User: A glutamate sits in a loop of my target, just before a histidine on a strand. The protein is the tRNA G18 (ribose-2'-O)-methylase SpoU from Pseudoteredinibacter, possibly just one domain of it, and my binder is a nanobody.

Target: MTSSDRQLEHHEHRAESTLGPGLSFLLHNIESPSNVGALFRCADALGCEHIYLSGSTAAPPNRKLRKASRSAELYVSYSKHNHFEDLLDTLKENRVLTLALELSVNSIALENFVLDKKYQSICLVPGSENHGLDEKLLNACEQAVYIPMRGHNSSMNIATACAIAAYRLQQG

Starting nanobody: QVQLVESGGGLVQAGGSLRLSCAASGFTGIVRNMAWYRQAPGKEREWVAAIRTGGSGTKYADSVKGRFTISRDNAKNTVYLQMNSLKPEDTAVYYCYVRPPLPYWGQGTQVTVSA

The two are predicted to dock like this:
Amino acid sequence: MTSSDRQLEHHEHRAESTLGPGLSFLLHNIESPSNVGALFRCADALGCEHIYLSGSTAAPPNRKLRKASRSAELYVSYSKHNHFEDLLDTLKENRVLTLALELSVNSIALENFVLDKKYQSICLVPGSENHGLDEKLLNACEQAVYIPMRGHNSSMNIATACAIAAYRLQQG
Amino acid sequence: QVQLVESGGGLVQAGGSLRLSCAASGFTGIVRNMAWYRQAPGKEREWVAAIRTGGSGTKYADSVKGRFTISRDNAKNTVYLQMNSLKPEDTAVYYCYVRPPLPYWGQGTQVTVSA
């Protein structure tokens, strides 16, 4: 039996990056290099513009990071920062919304989030695996969203949570 | 640190051609959004053309459509602007621009088109 259809290559399915807002990540004090690598892989797949690595977050080169990213770190732009405060000020000045991914008093459900037209892109800021989002960083972010959980264990892997949020935000 | 270096400007007669290039260095991956802007004396900086990674994502200002072509070399993070059928009103300083997601600007290269 000869198939008349064929599987499409990834470059044939590439989404038009101009259809939604630009997206970047700020990874502050992320504990696992494997989670960082997974986020690089997600960023490459979704066409995210940049990854900011802050504090103790592992940066390339790193063996566990590279294994998890499957070398996506070669294609995704990134930068290292000792302090997040100046970065956040620069992002705000350039109409980049800093959007925390964290359950907090002022956070809203991700599905209810609508990007104000004055922003040209979003910088998504997840919390660390075991300590959540630094309170100073959370309070410095302009808005916060959370992913509603319906299970009994409300914990979700940070890379998985970021992938869900990033995909939803680019649908805008 | 990020650096954008433009080259290829100069003096050319109306109807002529020039090719601008801008090499972006200091990035750890492929720069996804690259563009050209220009600023004529006494005028505000205006967008000319833009190009995105991995696709047919080119766009042009109406004033240059059909005359200018933007292209890129991903391996070198370099963007080009081929300018054909140049007119005196194309006279300006041309600036390279990239954005992930912070804006970076080149120092500019002068293009002068004489009648």
């Amino acid at each position: 039996m000869t198939s008349s259809d064929r599987q499409l290559e990834h470059h044939e399915h590439r989404a038009e990056s101009t259809l939604g807002p630009g997206l970047s990540f700020l990874l502050h004090n992320i504990e696992s290099p494997s989670n960082v690598g997974a986020l690089f892989r997600c960023a490459d797949a979704l066409g995210c513009e940049h990854i900011y690595l802050s504090g103790s977050t592992a940066a390339p080169p790193n063996r566990k990071l590279r294994k998890a990213s499957r070398s996506a770190e070669l294609y995704v732009s990134y930068s290292k920062h000792n302090h997040f405060e100046d970065l956040l000020d620069t992002l705000k000045e350039n109409r980049v919304l800093t959007l925390a991914l964290e359950l907090s008093v002022n956070s809203i459900a991700l599905e209810n989030f609508v990007l104000d037209k004055k922003y040209q892109s979003i910088c998504l800021v997840p919390g660390s695996e075991n300590h959540g989002l630094d309170e100073k960083l959370l309070n410095a972010c302009e808005q916060a969203v959370y992913i509603p959980m319906r299970g009994h264990n409300s914990s979700m892997n940070i890379a998985t949570a970021c992938a869900i949020a990033a995909y939803r935000l680019q649908q805008g | 640190q990020v650096q954008l270096v433009e080259s290829g400007g100069g003096l050319v007669q109306a109807g002529g051609s020039l090719r601008l290039s801008c090499a972006a260095s200091g990035f750890t991956g492929i720069v996804r959004n690259m563009a050209w802007y220009r600023q004529a004396p006494g005028k505000e900086r205006e967008w000319v053309a833009a190009i995105r990674t991995g696709g047919s994502g080119t766009k042009y200002a109406d004033s240059v459509k059909g005359r200018f072509t933007i292209s890129r070399d991903n391996a070198k993070n370099t963007v080009y602007l081929q300018m054909n059928s140049l007119k005196p009103e194309d006279t300006a300083v041309y600036y390279c621009y990239v954005r992930p997601p912070l804006p970076y600007w080149g120092q500019g290269t002068q293009v002068t088109v004489s009648a």

How should I read the effects of swaps in the nanobody?

Expert: As predictions: every structure and ranking is computed, not measured. Each mutant is compared with the baseline, the best design so far. Numbering is sequential along each chain, not by an antibody scheme.

User: What does Pro100→Gly do in CDR3?

Expert: It ranks lower. Neither this mutant nor the starting nanobody can be placed reliably on the target, so contacts offer no explanation.

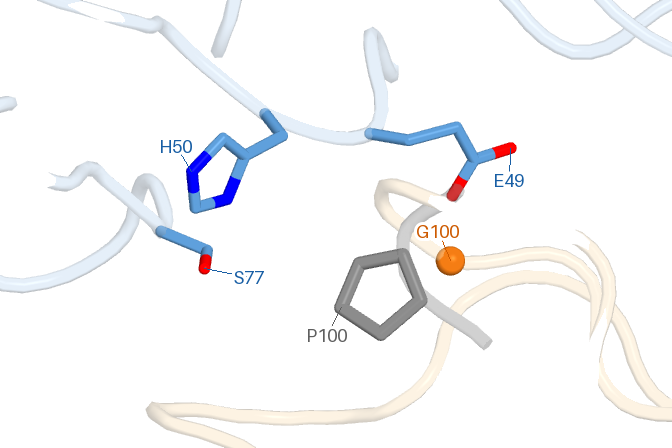
Pro100→Gly near target Glu49, His50 and Ser77, with the old side chain gray, the new one orange and target residues blue. Dashes in these pictures mark polar contacts in a single prediction; the text counts only contacts that most of the models share.

User: And Asn33→Ala in CDR1?

Expert: That is predicted to be helpful, and it becomes the baseline. The nanobody now has a credible position, with Ala33 just grazing target Glu49. The alanine contributes so little contact that the gain may come from removing the larger, polar asparagine.

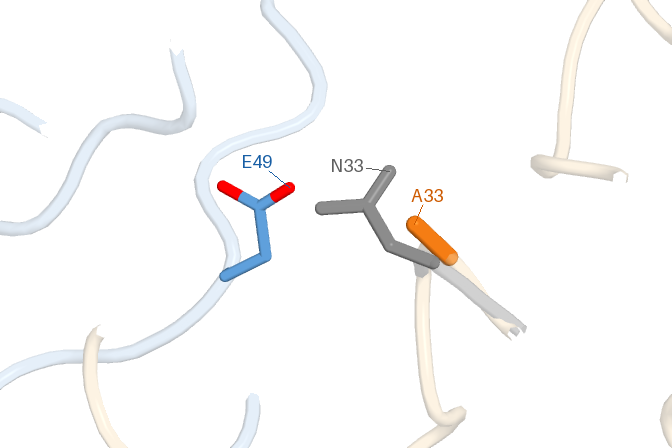
Asn33→Ala beside target Glu49, with the old binder overlaid on the new pose.

User: How does Pro101→Val in CDR3 fare?

Expert: It ranks lower. Proline rests against target Ser24, Glu49 and Tyr52; valine lies against His50 and Tyr52, hydrogen-bonding to the latter through its backbone. The nanobody's framework gains contacts, but its Arg32 loses a bond to the target's Asp44 backbone and its Leu102 leaves His50. The branched side chain may fit awkwardly against these strands.

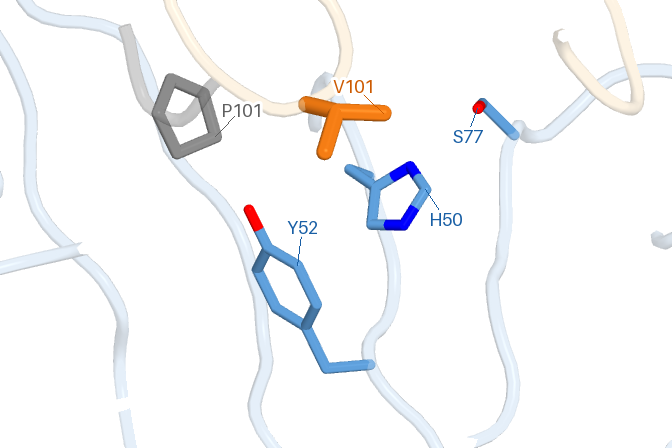
Pro101→Val near target His50, Tyr52 and Ser77, with the old binder overlaid on the new pose.

User: What about Lys59→Glu in CDR2?

Expert: The mutant ranks far lower. Lys59 lies against target Leu19, and with glutamate the binding arrangement becomes uncertain. A negative charge may be unwelcome beside a target loop that already carries Glu16.

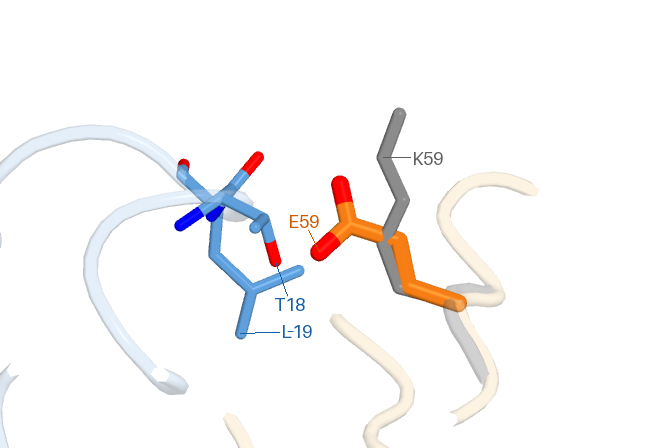
Lys59→Glu overlaid on the earlier pose, near target Thr18 and Leu19.

User: Arg99→Lys, in CDR3?

Expert: It is predicted to be very harmful. Arg99 forms a salt bridge with target Glu49 and a hydrogen bond to the Gly20 backbone, while the lysine mutant has no dependable placement. Lysine keeps the charge but probably cannot span both partners as arginine's broad guanidinium group can.

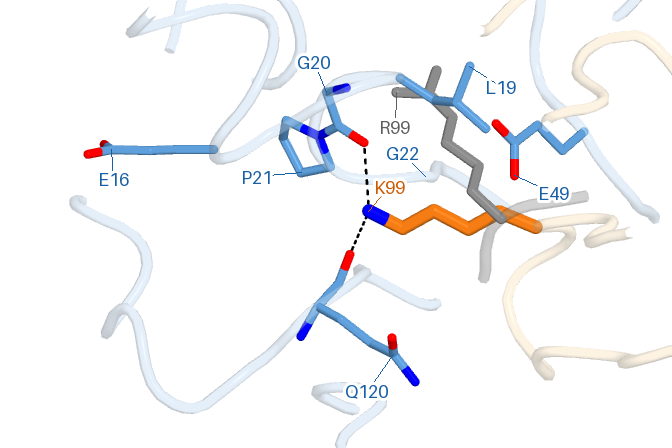
Arg99→Lys near target Gly20, Glu49 and Gln120.

User: How about Lys59→Ile?

Expert: This ranks lower, though it falls less than glutamate does. Isoleucine might seem a natural partner for target Leu19, yet the nanobody's position is again unresolved. Lysine's reach or charge seems to matter beyond simple hydrophobic contact.

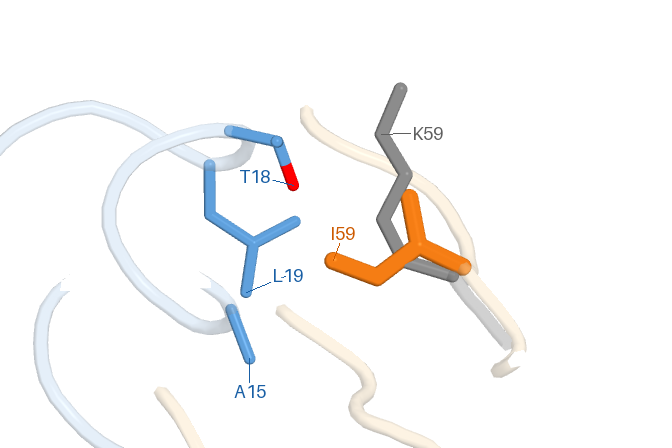
Lys59→Ile near target Ala15, Thr18 and Leu19.

User: What happens with Arg99→Ile?

Expert: The ranking drops steeply, and no clear docking emerges. A hydrocarbon side chain can neither pair with target Glu49 nor donate a hydrogen bond to Gly20, which likely accounts for the loss.

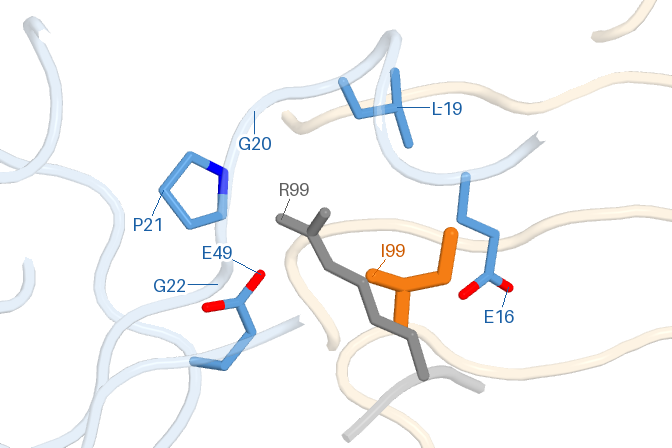
Arg99→Ile overlaid on the earlier pose, near target Gly20 and Glu49.

User: And Arg99→Gly?

Expert: It ranks much lower, with the complex poorly defined. Glycine leaves nothing to reach target Gly20 or Glu49. Since it cannot crowd them, the trouble at this position looks like missing interactions more than a clash.

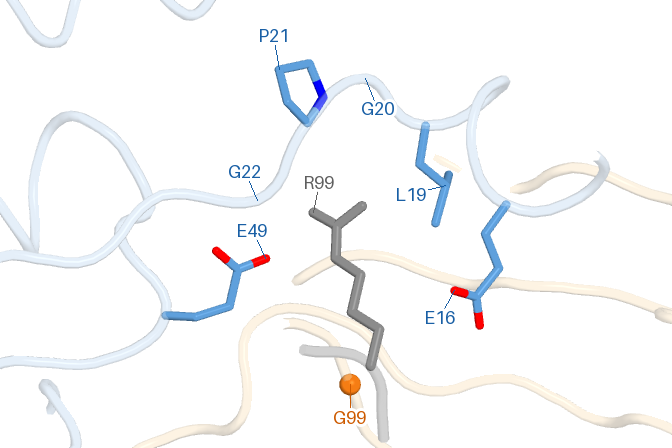
Arg99→Gly overlaid on the earlier pose, near target Leu19, Gly20 and Glu49.

User: Where does Pro101→Trp land?

Expert: Lower than the baseline. Like valine, tryptophan trades target Ser24 and Glu49 for His50 and a backbone bond to Tyr52. The nanobody shifts, losing several contacts, including that of its Pro103 with target Asn94. The large ring may be pushing CDR3 out of place.

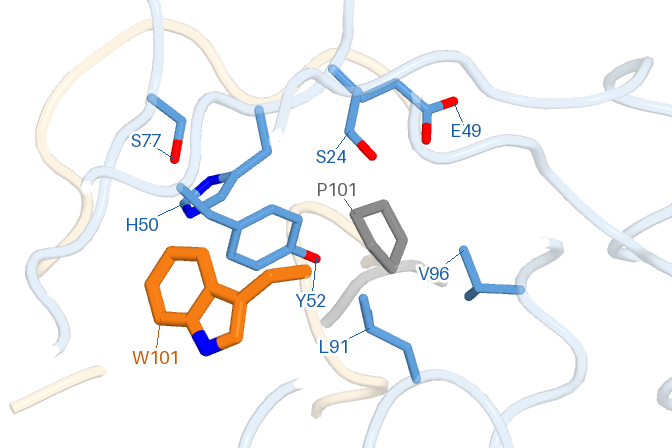
Pro101→Trp among target Ser24, Glu49, His50 and Tyr52.

User: What is the prediction for Arg99→Tyr?

Expert: Very harmful, with no trustworthy placement. Tyrosine can donate a hydrogen bond but has no positive charge for target Glu49. Taken with lysine, this suggests the site needs arginine's charge and shape together.

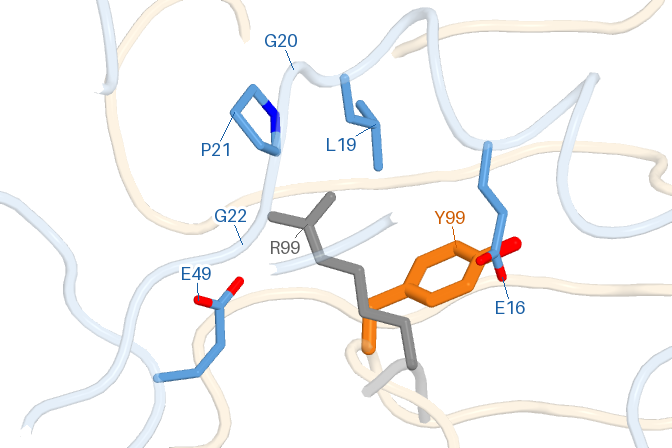
Arg99→Tyr overlaid on the earlier pose, near target Gly20, Pro21 and Glu49.

User: And Pro101→Gly?

Expert: It ranks far higher and joins Ala33 in the baseline. Glycine only brushes target Glu49, His50, Tyr52, Val96 and Ser121, but the nanobody repositions. Its Thr28 gains a backbone bond to target Ser77, its Arg32 trades the backbone of Asp44 for that of Cys48, and its Trp47 meets Thr18. Leu102 of the nanobody leaves His50, as it does with valine and tryptophan, so that loss alone cannot explain their results. Shedding the side chain and freeing the backbone probably lets CDR3 settle better.

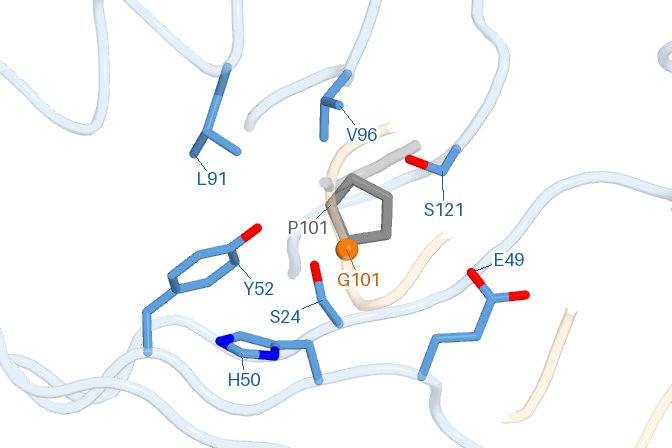
Pro101→Gly among target Glu49, His50, Tyr52, Val96 and Ser121.

User: What does Tyr97→His do in CDR3?

Expert: It is predicted to be harmful. Tyrosine leans on target Leu19 and hydrogen-bonds to Gln120, whereas the shorter histidine holds no lasting contact, perhaps for lack of reach. The nanobody's Arg99 also loses its hold on target Leu19 and Gly20, though it gains packing against Glu49.

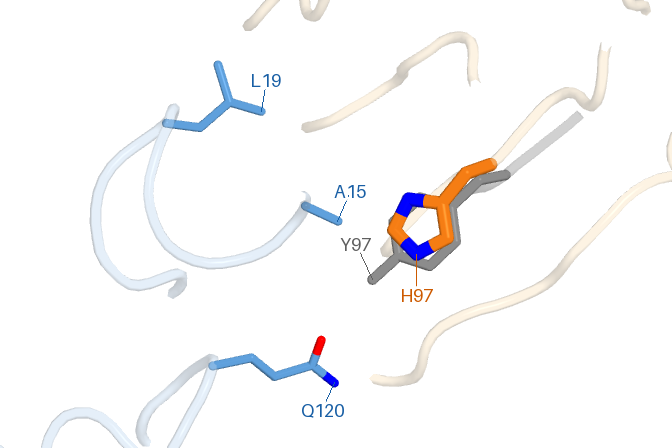
Tyr97→His near target Ala15, Leu19 and Gln120.

User: Further along CDR3, Pro103→Asp?

Expert: That ranks far lower. Proline sits against target Asn94 and Gln120, and with aspartate the nanobody finds no convincing position. The ring may both supply a packing surface and brace the end of the loop.

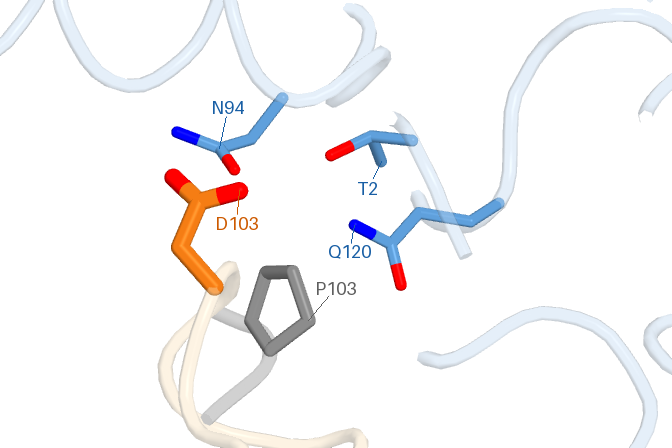
Pro103→Asp overlaid on the earlier pose, near target Asn94 and Gln120.

User: What about Gly101→Lys?

Expert: It is predicted to be strongly harmful. Glycine's light contacts around target His50 and Tyr52 give way to an undetermined arrangement. Although Glu49 is nearby, a long positive side chain apparently does not fit, consistent with a cramped spot.

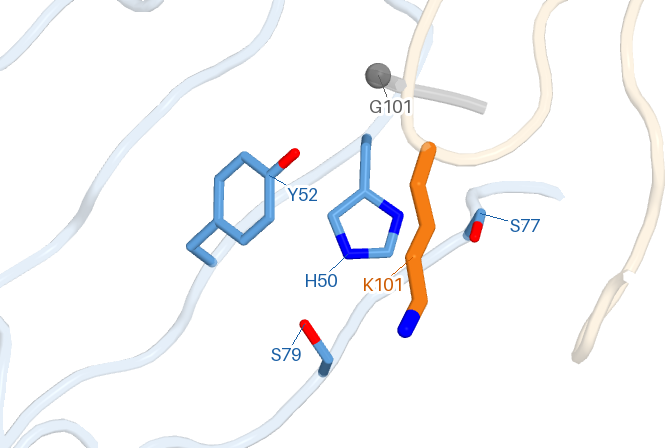
Gly101→Lys near target His50, Tyr52 and Ser77.

User: How does Thr28→Asp in CDR1 compare?

Expert: It ranks lower. Threonine hydrogen-bonds with target Ser77 and the Tyr78 backbone while resting on Tyr78. Aspartate still rests there and pairs backbone to backbone, but loses Ser77. The nanobody's Ile30 also loses its backbone pairing with target Tyr75, and its Tyr97 the bond to Gln120. Threonine's hydroxyl may help keep CDR1 aligned.

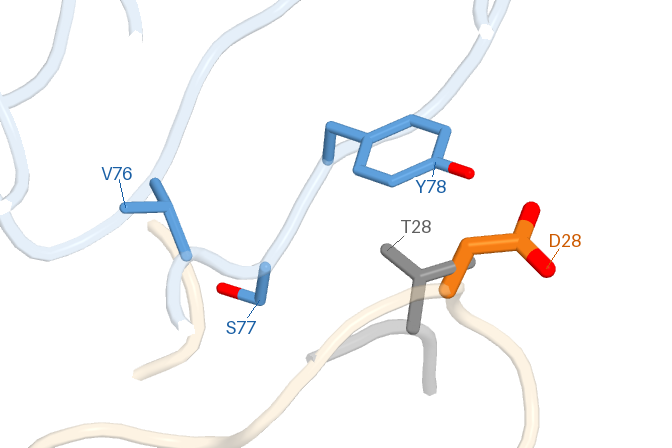
Thr28→Asp beside target Val76, Ser77 and Tyr78.

User: And Pro100→Asp?

Expert: This ranks higher and is carried into the baseline. Proline offers target His50 only a backbone hydrogen bond; aspartate packs against His50 and bonds with both it and Ser77. The nanobody's Gly29 and Gly101 add backbone bonds to target Ser77 and Glu49 respectively, while its Arg32 lets go of Cys48. A short carboxylate plausibly suits these polar neighbors, both able to donate hydrogen bonds.

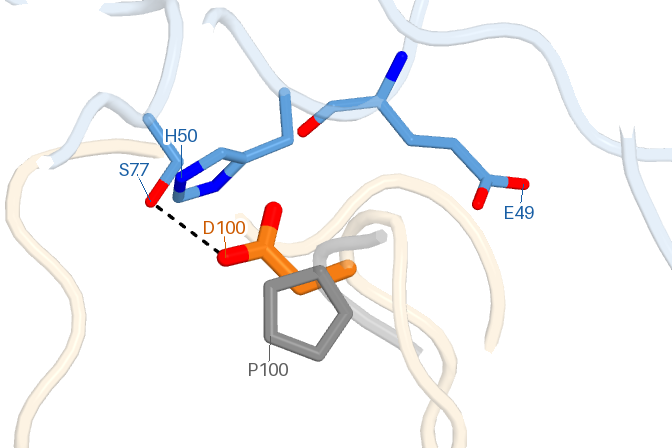
Pro100→Asp near target Glu49, His50 and Ser77.

User: What comes of Arg32→Tyr in CDR1?

Expert: The mutant ranks much lower. Arginine forms a salt bridge with target Asp44, bonds to the Asp44 and Tyr75 backbones, and lies against Glu49. Tyrosine merely rests on Gly47 and Glu49, and the nanobody's Arg52 loses its own salt bridge to Glu49. A neutral ring seems a poor substitute on this acidic patch.

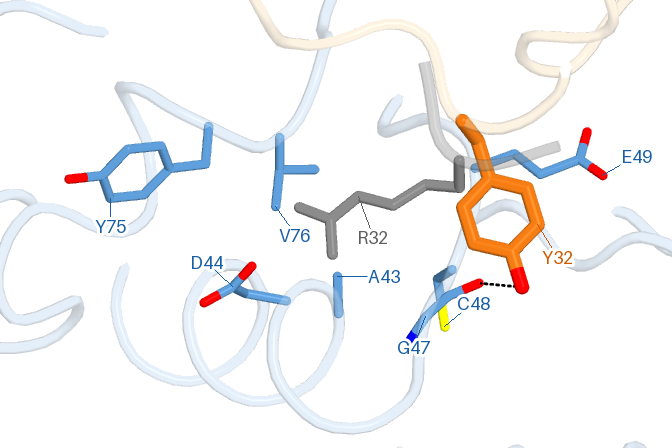
Arg32→Tyr near target Asp44, Gly47, Glu49 and Tyr75.

User: And Asp100→Arg?

Expert: It ranks far lower. Arginine keeps the hydrogen bonds to target His50 and Ser77 and even adds packing, while the nanobody's Gly29 loses its bond to Ser77. These contacts hardly explain so large a drop; the extra length or reversed charge may be responsible.

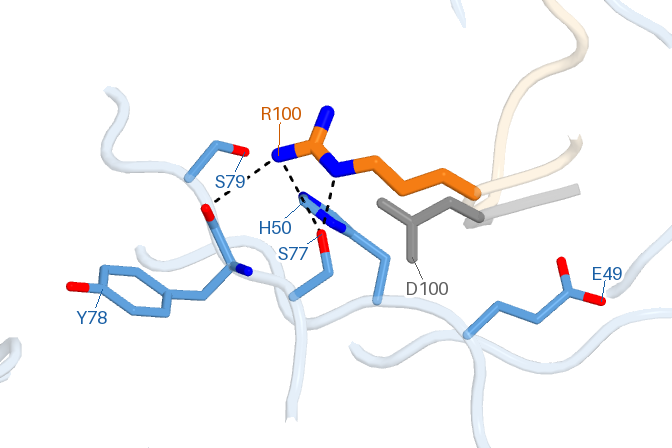
Asp100→Arg near target Glu49, His50, Ser77 and Tyr78.

User: Which design comes out best overall?

Expert: Asn33→Ala/Pro100→Asp/Pro101→Gly, which ranks far higher than the start and has a confidently predicted interface. Whether it really binds is unknown.

Its sequence: QVQLVESGGGLVQAGGSLRLSCAASGFTGIVRAMAWYRQAPGKEREWVAAIRTGGSGTKYADSVKGRFTISRDNAKNTVYLQMNSLKPEDTAVYYCYVRDGLPYWGQGTQVTVSA

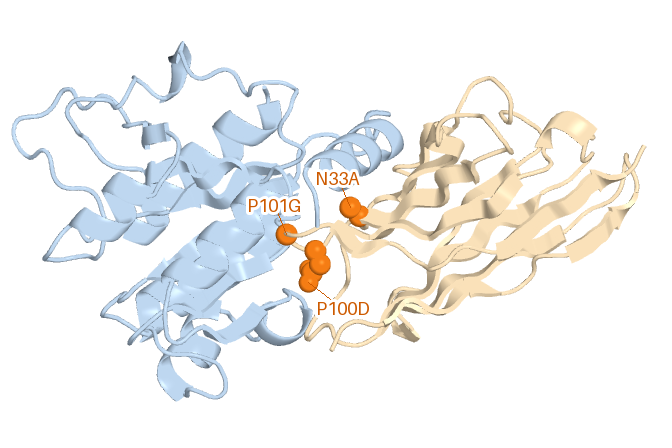
The whole final complex, with the target pale blue, the binder pale orange and side chains that differ from the start as orange spheres.

User: So what does this target want from a binder?

Expert: The predictions favor arginines facing its acidic residues: nanobody Arg32 at target Asp44, and Arg99 at Glu49, where it also reaches Gly20 and Gln120. Nanobody Arg52 pairs with Glu49 too, though no swap tests it.

They favor small residues at nanobody positions 33 and 101: alanine, which ends up against target Leu19, and glycine, whose backbone bonds to Glu49 and Ser121. Position 100 does best with a short acidic side chain for target His50 and Ser77.

Around this core, they favor keeping nanobody Thr28 on target Tyr78, Tyr97 on Leu19 and Pro103 on Asn94. Lys59 is worth keeping too, although it is not among the final contacts.

The changes to avoid, by these predictions, are replacing Arg99 even with lysine, a neutral ring at 32, bulk at 101, arginine at 100, and acidic residues at 28, 59 or 103.